The target is a putative adenylate kinase from Methanosarcina mazei.

Target sequence: MLIGLTGTPGTGKTSVSKLLEKRRGWKVVYLNDLIKEEHLYSEVDEERDSVIADMELIRERLSGILEEEKGQHAEKAKVNGEEKENITIIESHLAHYITDIVIVLRAYPPELKKRLEKRGYSEEKINENAEAESIDLILAEAFEWCKKVFEVNTTGRTAEETLGDVEKIIDYILAGKENELQEYIPGSLDWIDSVP

Starting antibody Fv, with each chain numbered sequentially: VH: EVQLVQSGAEVKKPGASVKVSCKASGYTFTNYFIHWVRQAPGQGLEWIGWINAGSDYEKYNQKFKGRATLTADTSTSTAYLELSSLRSEDTAVYYCARHGRYTPLDYWGQGTLVTVSS VL: DIVMTQSPDSLAVSLGERATINCKSSQSVLYSSHSENYLAWYQQKPGQPPKLLIYWASTRESGVPDRFSGSGSGTDFTLTISSLQAEDVAVYYCQQYYSLRTFGQGTKVEIK

Co-folded model of the target and the binder:
Amino acid sequence: MLIGLTGTPGTGKTSVSKLLEKRRGWKVVYLNDLIKEEHLYSEVDEERDSVIADMELIRERLSGILEEEKGQHAEKAKVNGEEKENITIIESHLAHYITDIVIVLRAYPPELKKRLEKRGYSEEKINENAEAESIDLILAEAFEWCKKVFEVNTTGRTAEETLGDVEKIIDYILAGKENELQEYIPGSLDWIDSVP
Amino acid sequence: EVQLVQSGAEVKKPGASVKVSCKASGYTFTNYFIHWVRQAPGQGLEWIGWINAGSDYEKYNQKFKGRATLTADTSTSTAYLELSSLRSEDTAVYYCARHGRYTPLDYWGQGTLVTVSS
Amino acid sequence: DIVMTQSPDSLAVSLGERATINCKSSQSVLYSSHSENYLAWYQQKPGQPPKLLIYWASTRESGVPDRFSGSGSGTDFTLTISSLQAEDVAVYYCQQYYSLRTFGQGTKVEIK
Repeated sequence: MLIGLTGTPGTGKTSVSKLLEKRRGWKVVYLNDLIKEEHLYSEVDEERDSVIADMELIRERLSGILEEEKGQHAEKAKVNGEEKENITIIESHLAHYITDIVIVLRAYPPELKKRLEKRGYSEEKINENAEAESIDLILAEAFEWCKKVFEVNTTGRTAEETLGDVEKIIDYILAGKENELQEYIPGSLDWIDSVP
Repeated sequence: EVQLVQSGAEVKKPGASVKVSCKASGYTFTNYFIHWVRQAPGQGLEWIGWINAGSDYEKYNQKFKGRATLTADTSTSTAYLELSSLRSEDTAVYYCARHGRYTPLDYWGQGTLVTVSS
Repeated sequence: DIVMTQSPDSLAVSLGERATINCKSSQSVLYSSHSENYLAWYQQKPGQPPKLLIYWASTRESGVPDRFSGSGSGTDFTLTISSLQAEDVAVYYCQQYYSLRTFGQGTKVEIK
């Protein structure tokens, strides 16, 4: 089972994913690292201090990783005689382009700006991402690309508190109870006026 | 075959309300956004808002905030635009359009003419 | 709101010749984190609803003839009809879908 953890840069995806790995032992693909390490990009955008990801290269590489995971999981289930769901988390602000089920992390844009400043982002990139968060860019795209979309507000919360919500969502999906996840239905946040 | 079929033309007086329907078929209604776009006679296209039929996630052009209400009935696969406090400048053809998974507005209804006159 | 401005307002082109329509946004519609320009082009023939031609600035919708192409990035975009056909007489609209939705005012294309 493939689940995306997406959101604007600075919403806490990486922190939550590392905690998921440690606590649950689920496989996490850190897509941004994969892109850089394996050169899955076409060019560098010098004005925005970023890389232009090549989605075709990314999809091809992920297809190979998922086949390896399926093979390893099938062998473990066969050897142990146990039936466990194989869970792979795709962590990226691009994850909603490649997964059918996605959890979208959200953060109040002024708080998002402070988080990105601490990471050393350029002013232009900070403003771009705060604007993207205020207009629901990633959330709206998640609805466009994904069959199931869940939303978690991280504003004023610890990574451990956010982890609890993400774990609940995933556990309910595994139990076939995702229709009971009323508190994570998107659409309650309106931050359009939070940035100039 | 994806189809969006809208209700018939309407004539209204200033101050009244109108409710235009858009019945969807040929796809899973709850998985897609429906947008509403209008076009005054001889004029360009003006976006009104969107709703995701499955989640009631909705956004509006600020120009229509407080006057436009978008709803969806999943039991009939029908989206609705209600526009209140009508004025003569609201005379237009009103379109519903589907937001595709990989495309913006890929399927459009036939349009509904709303005429506001005294 | 992002204002979309098209030029020219109307255009007369001989059959088989090139038609070029420009669209300028009041702010960038490129989200660099996704490497995507949130721009679409629509064709509207008289008495018909609009029809999607181009999205993501340069991607042609299925069934759209090869003579239609889109280009540009950031704030400046172009729709090109490489060899105008009689059936291409229409009004053409650009649309941004980065922040909500706004359309350009339209460009009417006619046979010269």

All structures and binding effects described here are computed predictions, not measurements.

The first variant combines heavy p.Arg101Asn with light p.Ser35Gln, and predicted binding is greatly reduced relative to the starting design, which serves as the reference. Heavy Arg101, in CDR-H3, hydrogen-bonds to the backbone of target Trp145, while light Ser35, in CDR-L1, rests against target Ile52. The shorter asparagine may fail to reach that backbone, but the variant cannot be placed reliably on the target, and the two effects cannot be separated. Neither substitution is kept.

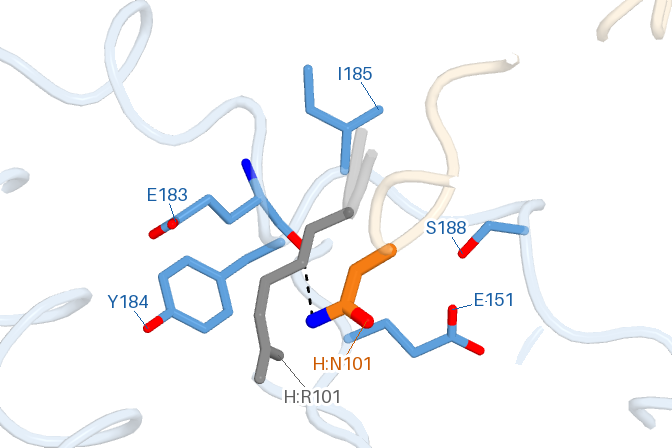
Heavy p.Arg101Asn, with the old binder overlaid on the new pose, showing the old side chain in gray, the new in orange, and target residues including Glu151 and Tyr184 in blue. Here and below, any dashes link polar atoms that lie close in one sampled model; only those that persist from model to model count as bonds in the text.

Light p.Ser35Asn together with light p.Glu36Lys is expected to enhance affinity. Within CDR-L1, Asn35 touches target Ile52 just as serine does, and position 36 makes no lasting contact with either side chain. The contacts therefore leave the gain unexplained, although the charge reversal might suit a target surface rich in acidic residues. This variant becomes the reference.

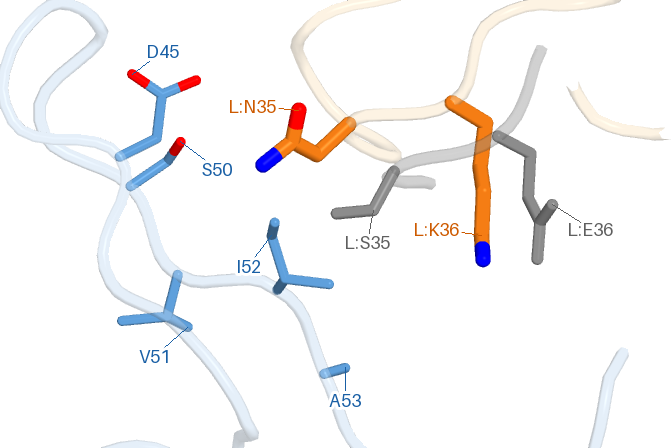
Light p.Ser35Asn and p.Glu36Lys, shown with target Asp45, Ser50 and Ile52.

With light p.Tyr98Ala, predicted binding falls sharply. This CDR-L3 tyrosine hydrogen-bonds to target Glu131 and lies against Glu131, Ile135 and Leu137. Alanine can neither cover the hydrophobic patch nor supply the polar bond, which probably explains why no dependable complex emerges. Tyrosine stays.

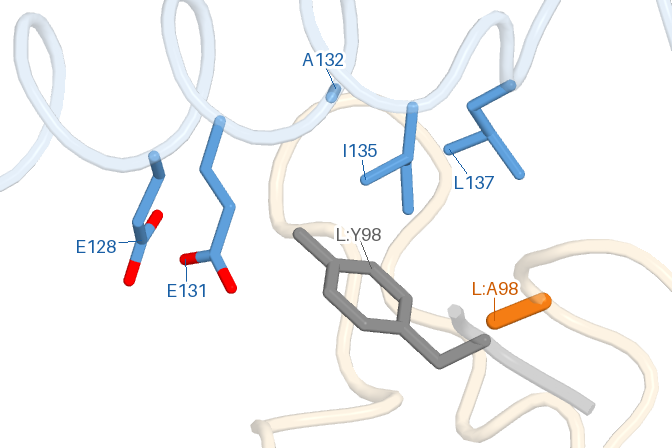
Light p.Tyr98Ala, shown with target Glu131, Ile135 and Leu137.

Light p.Asn35Pro is expected to reduce affinity greatly. Asn35 sits against target Ile52, whereas the proline variant has no well-defined binding position. Proline restricts the backbone and lacks an amide hydrogen, so it may distort CDR-L1 and displace the neighboring residues that engage the target. The reference keeps asparagine.

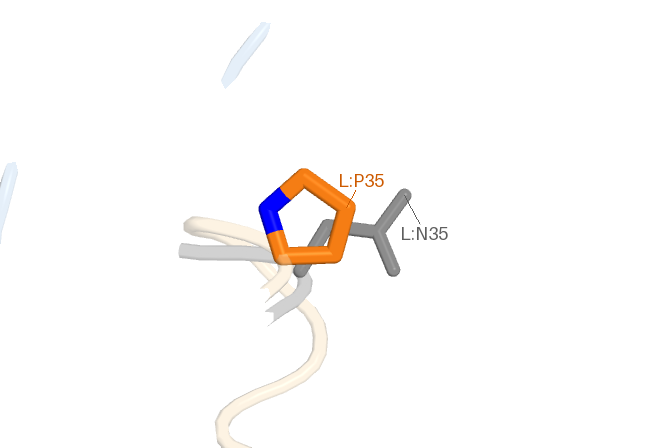
Light p.Asn35Pro, with the old binder overlaid on the new pose and no target residue near enough to draw.

Pairing light p.Ser32Phe with light p.Arg101Ala reduces predicted binding. In CDR-L1, Phe32 preserves the contact with target Arg48 and the backbone hydrogen bond to Glu128, and adds packing against Lys125 and Glu128, but gives up serine's side-chain bond to Glu128. In CDR-L3, Ala101 loses the salt bridge to target Glu144. Among other shifts, the bridge from heavy Lys59 to target Asp136 also disappears. The added packing apparently fails to repay the polar losses, though neither substitution can be blamed alone. Both are discarded.

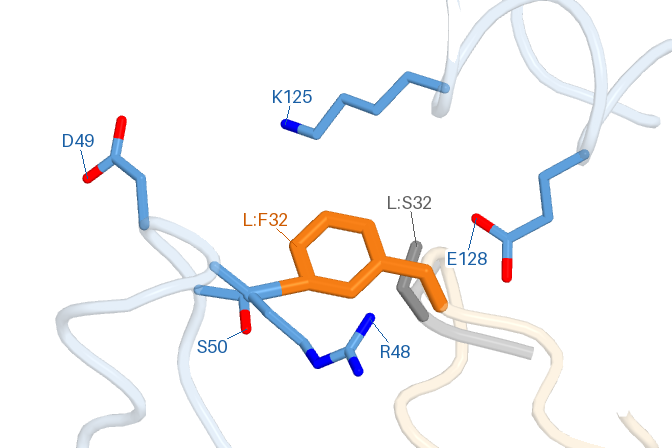
Light p.Ser32Phe, shown with target Arg48, Lys125 and Glu128.

For heavy p.Trp50Leu, predicted binding is reduced. The CDR-H2 tryptophan reaches Ala140 on a target helix, while the smaller leucine makes no consistent contact. Heavy Asn31 and His99 gain contacts with target Lys147 and Trp145, but light Gln27 and Ser99 lose theirs with target Glu131 and Ile135. The bulky indole may thus help set how the whole Fv sits, and it is retained.

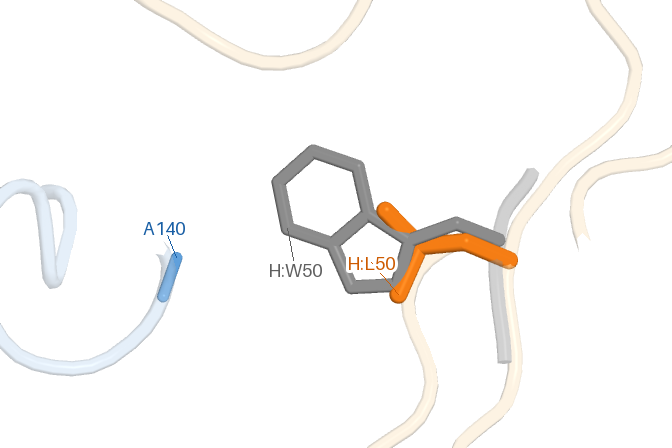
Heavy p.Trp50Leu, shown with target Ala140.

Light p.Tyr31Trp brings a large reduction in predicted binding. The CDR-L1 tyrosine fits among target Glu128, Ala132 and Leu137 and hydrogen-bonds to Asn129. With tryptophan, the binding arrangement is uncertain. A plausible reading is that this site has too little room for a larger ring, or depends on the hydroxyl. The reference stands.

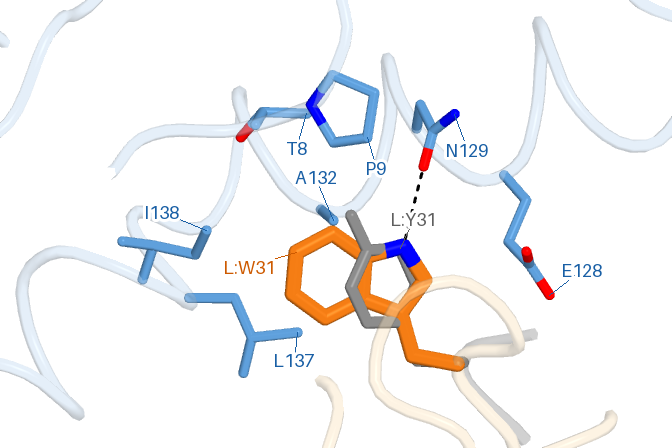
Light p.Tyr31Trp, shown with target Glu128, Asn129, Ala132 and Leu137.

When heavy p.Phe33Ser accompanies heavy p.Ser55Asn, predicted binding is slightly improved. In CDR-H1, Phe33 lies against target Phe143 and Glu144; serine gives up the first contact but adds a hydrogen bond to Glu144, as does nearby heavy His35. In CDR-H2, position 55 exchanges packing against target Phe143 for hydrogen bonds to the backbone of Phe143 and Cys146. Supplying these polar partners may help, with losses such as the bond from heavy Tyr57 to target Asp136 perhaps limiting the gain. The pair is carried forward in the new reference.

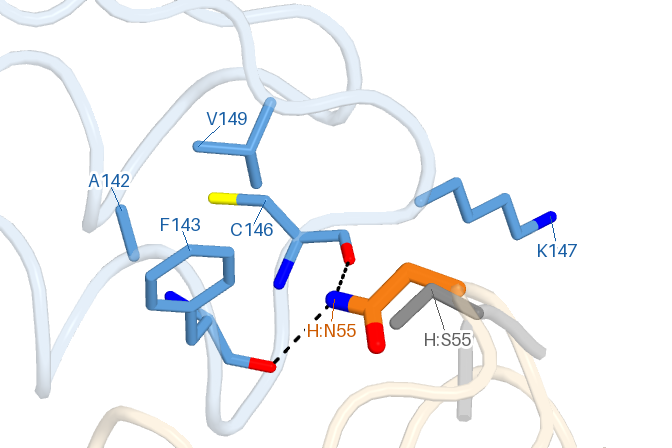
Heavy p.Ser55Asn, with the old binder overlaid on the new pose, shown with target Phe143, Cys146 and Lys147.

A variant carrying heavy p.Ser33Phe and light p.Tyr31His is expected to have much lower affinity. Restoring phenylalanine removes the hydroxyl that bonds to target Glu144. Histidine, smaller and more polar than tyrosine, may reproduce neither its packing against target Ala132 and Leu137 nor its bond to Asn129. No trustworthy structure is available to show which matters more, and neither substitution is adopted.

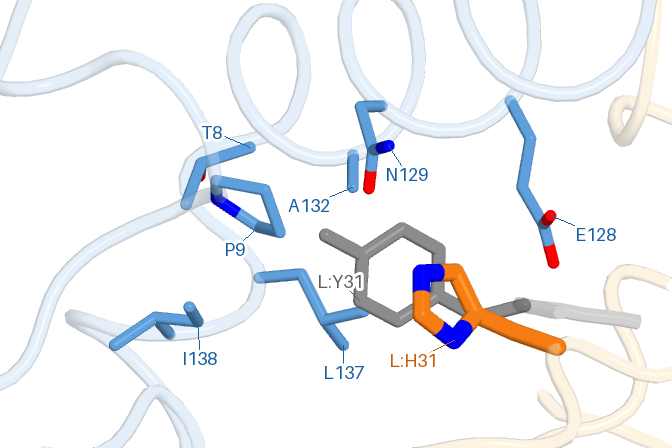
Light p.Tyr31His, shown with target Glu128, Asn129, Ala132 and Leu137.

Combining heavy p.Ser33Phe with light p.Tyr38Phe greatly reduces predicted binding. In the reference, light Tyr38 of CDR-L1 contacts target Leu137 and hydrogen-bonds to Tyr97 and Glu141, while heavy Ser33 bonds to target Glu144. The variant lacks both hydroxyls and has no convincing fit to the target. Because earlier references accommodate heavy Phe33, suspicion falls on the missing tyrosine hydroxyl, but phenylalanine might be less acceptable now that heavy Asn55 is present. The pair is set aside.

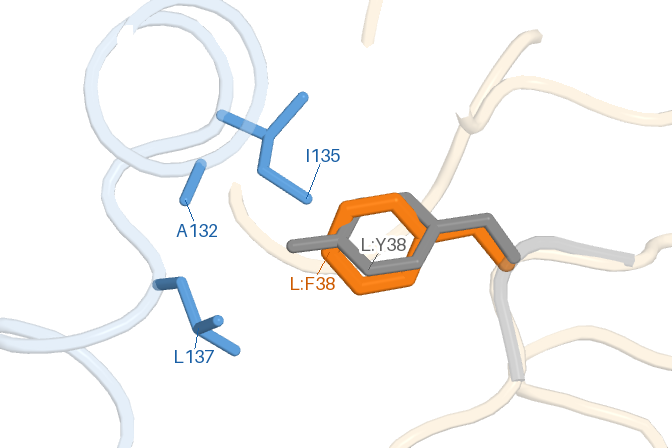
Light p.Tyr38Phe, with the old binder overlaid on the new pose, shown with target Ala132, Ile135 and Leu137.

With heavy p.Asn31Asp and heavy p.Lys59Arg, predicted binding is improved. In CDR-H1, Asp31 turns a hydrogen bond with target Lys147 into a salt bridge. In CDR-H2, Lys59 has no stable partner in the current reference, whereas arginine forms a salt bridge with target Asp136. Heavy Ser33 also gains a backbone hydrogen bond with target Glu144, although heavy Arg101 loses its bond to target Trp145 and approaches the like charge of target Arg59. Matching charges on two target loop residues probably outweighs these costs, but each substitution's share is unknown. Both enter the reference.

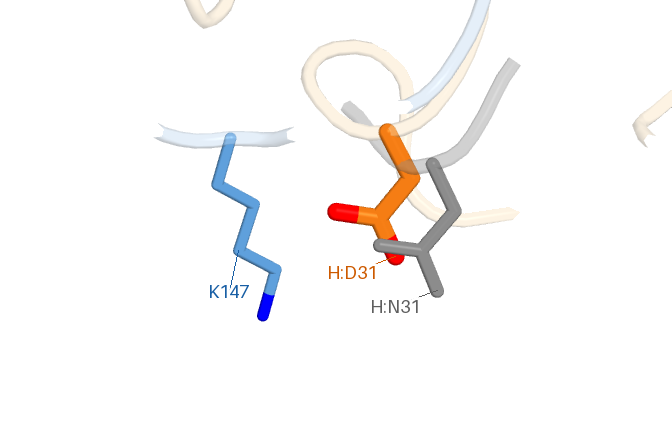
Heavy p.Asn31Asp, shown with target Lys147.

Heavy p.Tyr57Ile is expected to reduce affinity slightly. Either side chain at this CDR-H2 position touches target Phe143, but the surroundings shift. Heavy Asn52 gains contacts, while heavy Arg59 loses its bridge to target Asp136 and heavy Ser33 its backbone bond with target Glu144. The flat ring may support this network better than a branched side chain does, and tyrosine is kept.

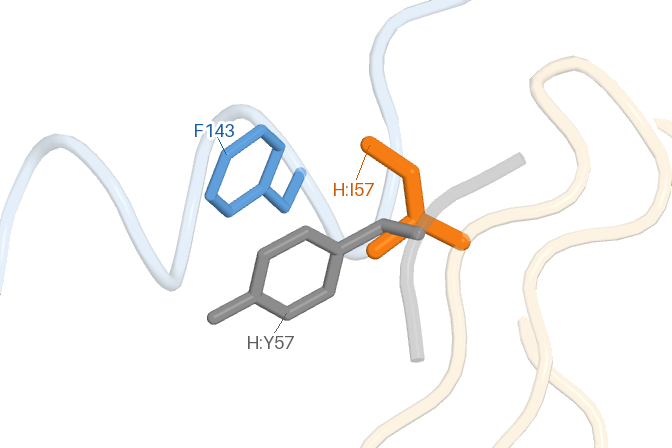
Heavy p.Tyr57Ile, shown with target Phe143.

Light p.Asn35Arg with light p.Tyr98Trp leaves predicted binding essentially unchanged. Arg35 keeps the hydrogen bond that asparagine now makes to target Ser50, leaves Ile52, and forms a salt bridge with Asp45, close to the positive charge of target Arg48. Trp98 preserves tyrosine's contacts, including the bond to target Glu131, and adds Ala132. Elsewhere, heavy Tyr102 and light Trp56 lose contact with target Tyr97. Gains and losses seem to cancel, and the reference is not replaced.

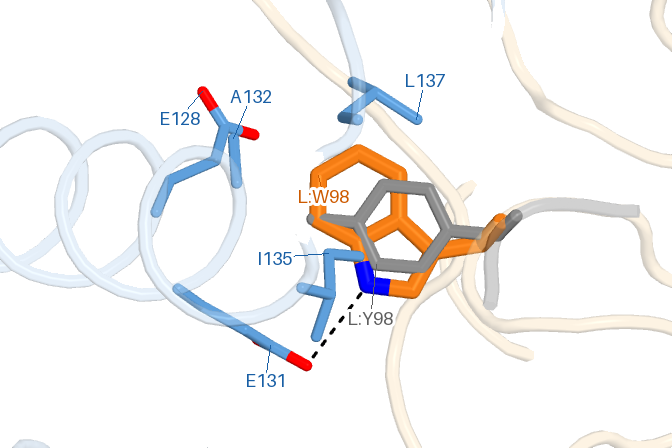
Light p.Tyr98Trp, shown with target Glu131, Ala132, Ile135 and Leu137.

After light p.Ser99Val, predicted binding is about the same. Serine and valine both touch target Ile135 from CDR-L3, so the extra nonpolar surface appears to add little. Serine remains.

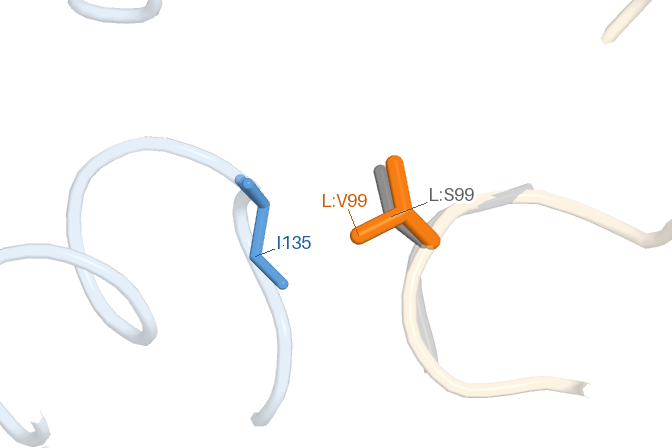
Light p.Ser99Val, shown with target Ile135.

The best design overall carries heavy p.Asn31Asp, p.Phe33Ser, p.Ser55Asn and p.Lys59Arg, together with light p.Ser35Asn and p.Glu36Lys. Its predicted binding is greatly improved over the start, and its interface is modelled with confidence.

Its sequence is: VH: EVQLVQSGAEVKKPGASVKVSCKASGYTFTDYSIHWVRQAPGQGLEWIGWINAGNDYERYNQKFKGRATLTADTSTSTAYLELSSLRSEDTAVYYCARHGRYTPLDYWGQGTLVTVSS VL: DIVMTQSPDSLAVSLGERATINCKSSQSVLYSSHNKNYLAWYQQKPGQPPKLLIYWASTRESGVPDRFSGSGSGTDFTLTISSLQAEDVAVYYCQQYYSLRTFGQGTKVEIK

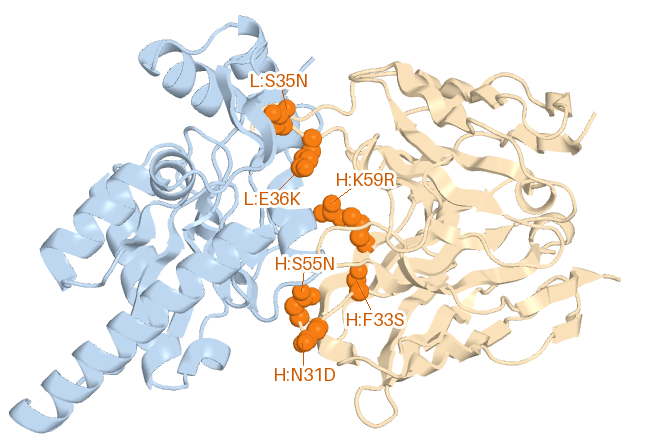
The whole final complex, with the target in pale blue, the binder in pale orange, and side chains that differ from the start as orange spheres.

Against this target, the predictions favor light-chain aromatics that both pack and hydrogen-bond around target Leu137. Light position 31 prefers tyrosine to tryptophan, and position 98 appears to need a large ring with a donor for target Glu131, with tryptophan tolerated in a paired substitution. Light Tyr38, facing target Glu141, is worth preserving, as are light Ser32 and Arg101 of each chain, although the evidence for these comes only from combined changes.

On the heavy chain, the predictions favor aromatic Trp50 and Tyr57 against target Ala140 and Phe143, surrounded by matched polar groups. Heavy Ser33 and Asn55 serve target Glu144 and the nearby backbone, while heavy Asp31 and Arg59 complement target Lys147 and Asp136. These are supported as pairs, as is light Asn35 with Lys36. The changes to avoid are proline at light position 35, shrinking the aromatic contact residues, and stripping away the partners of the target's acidic side chains.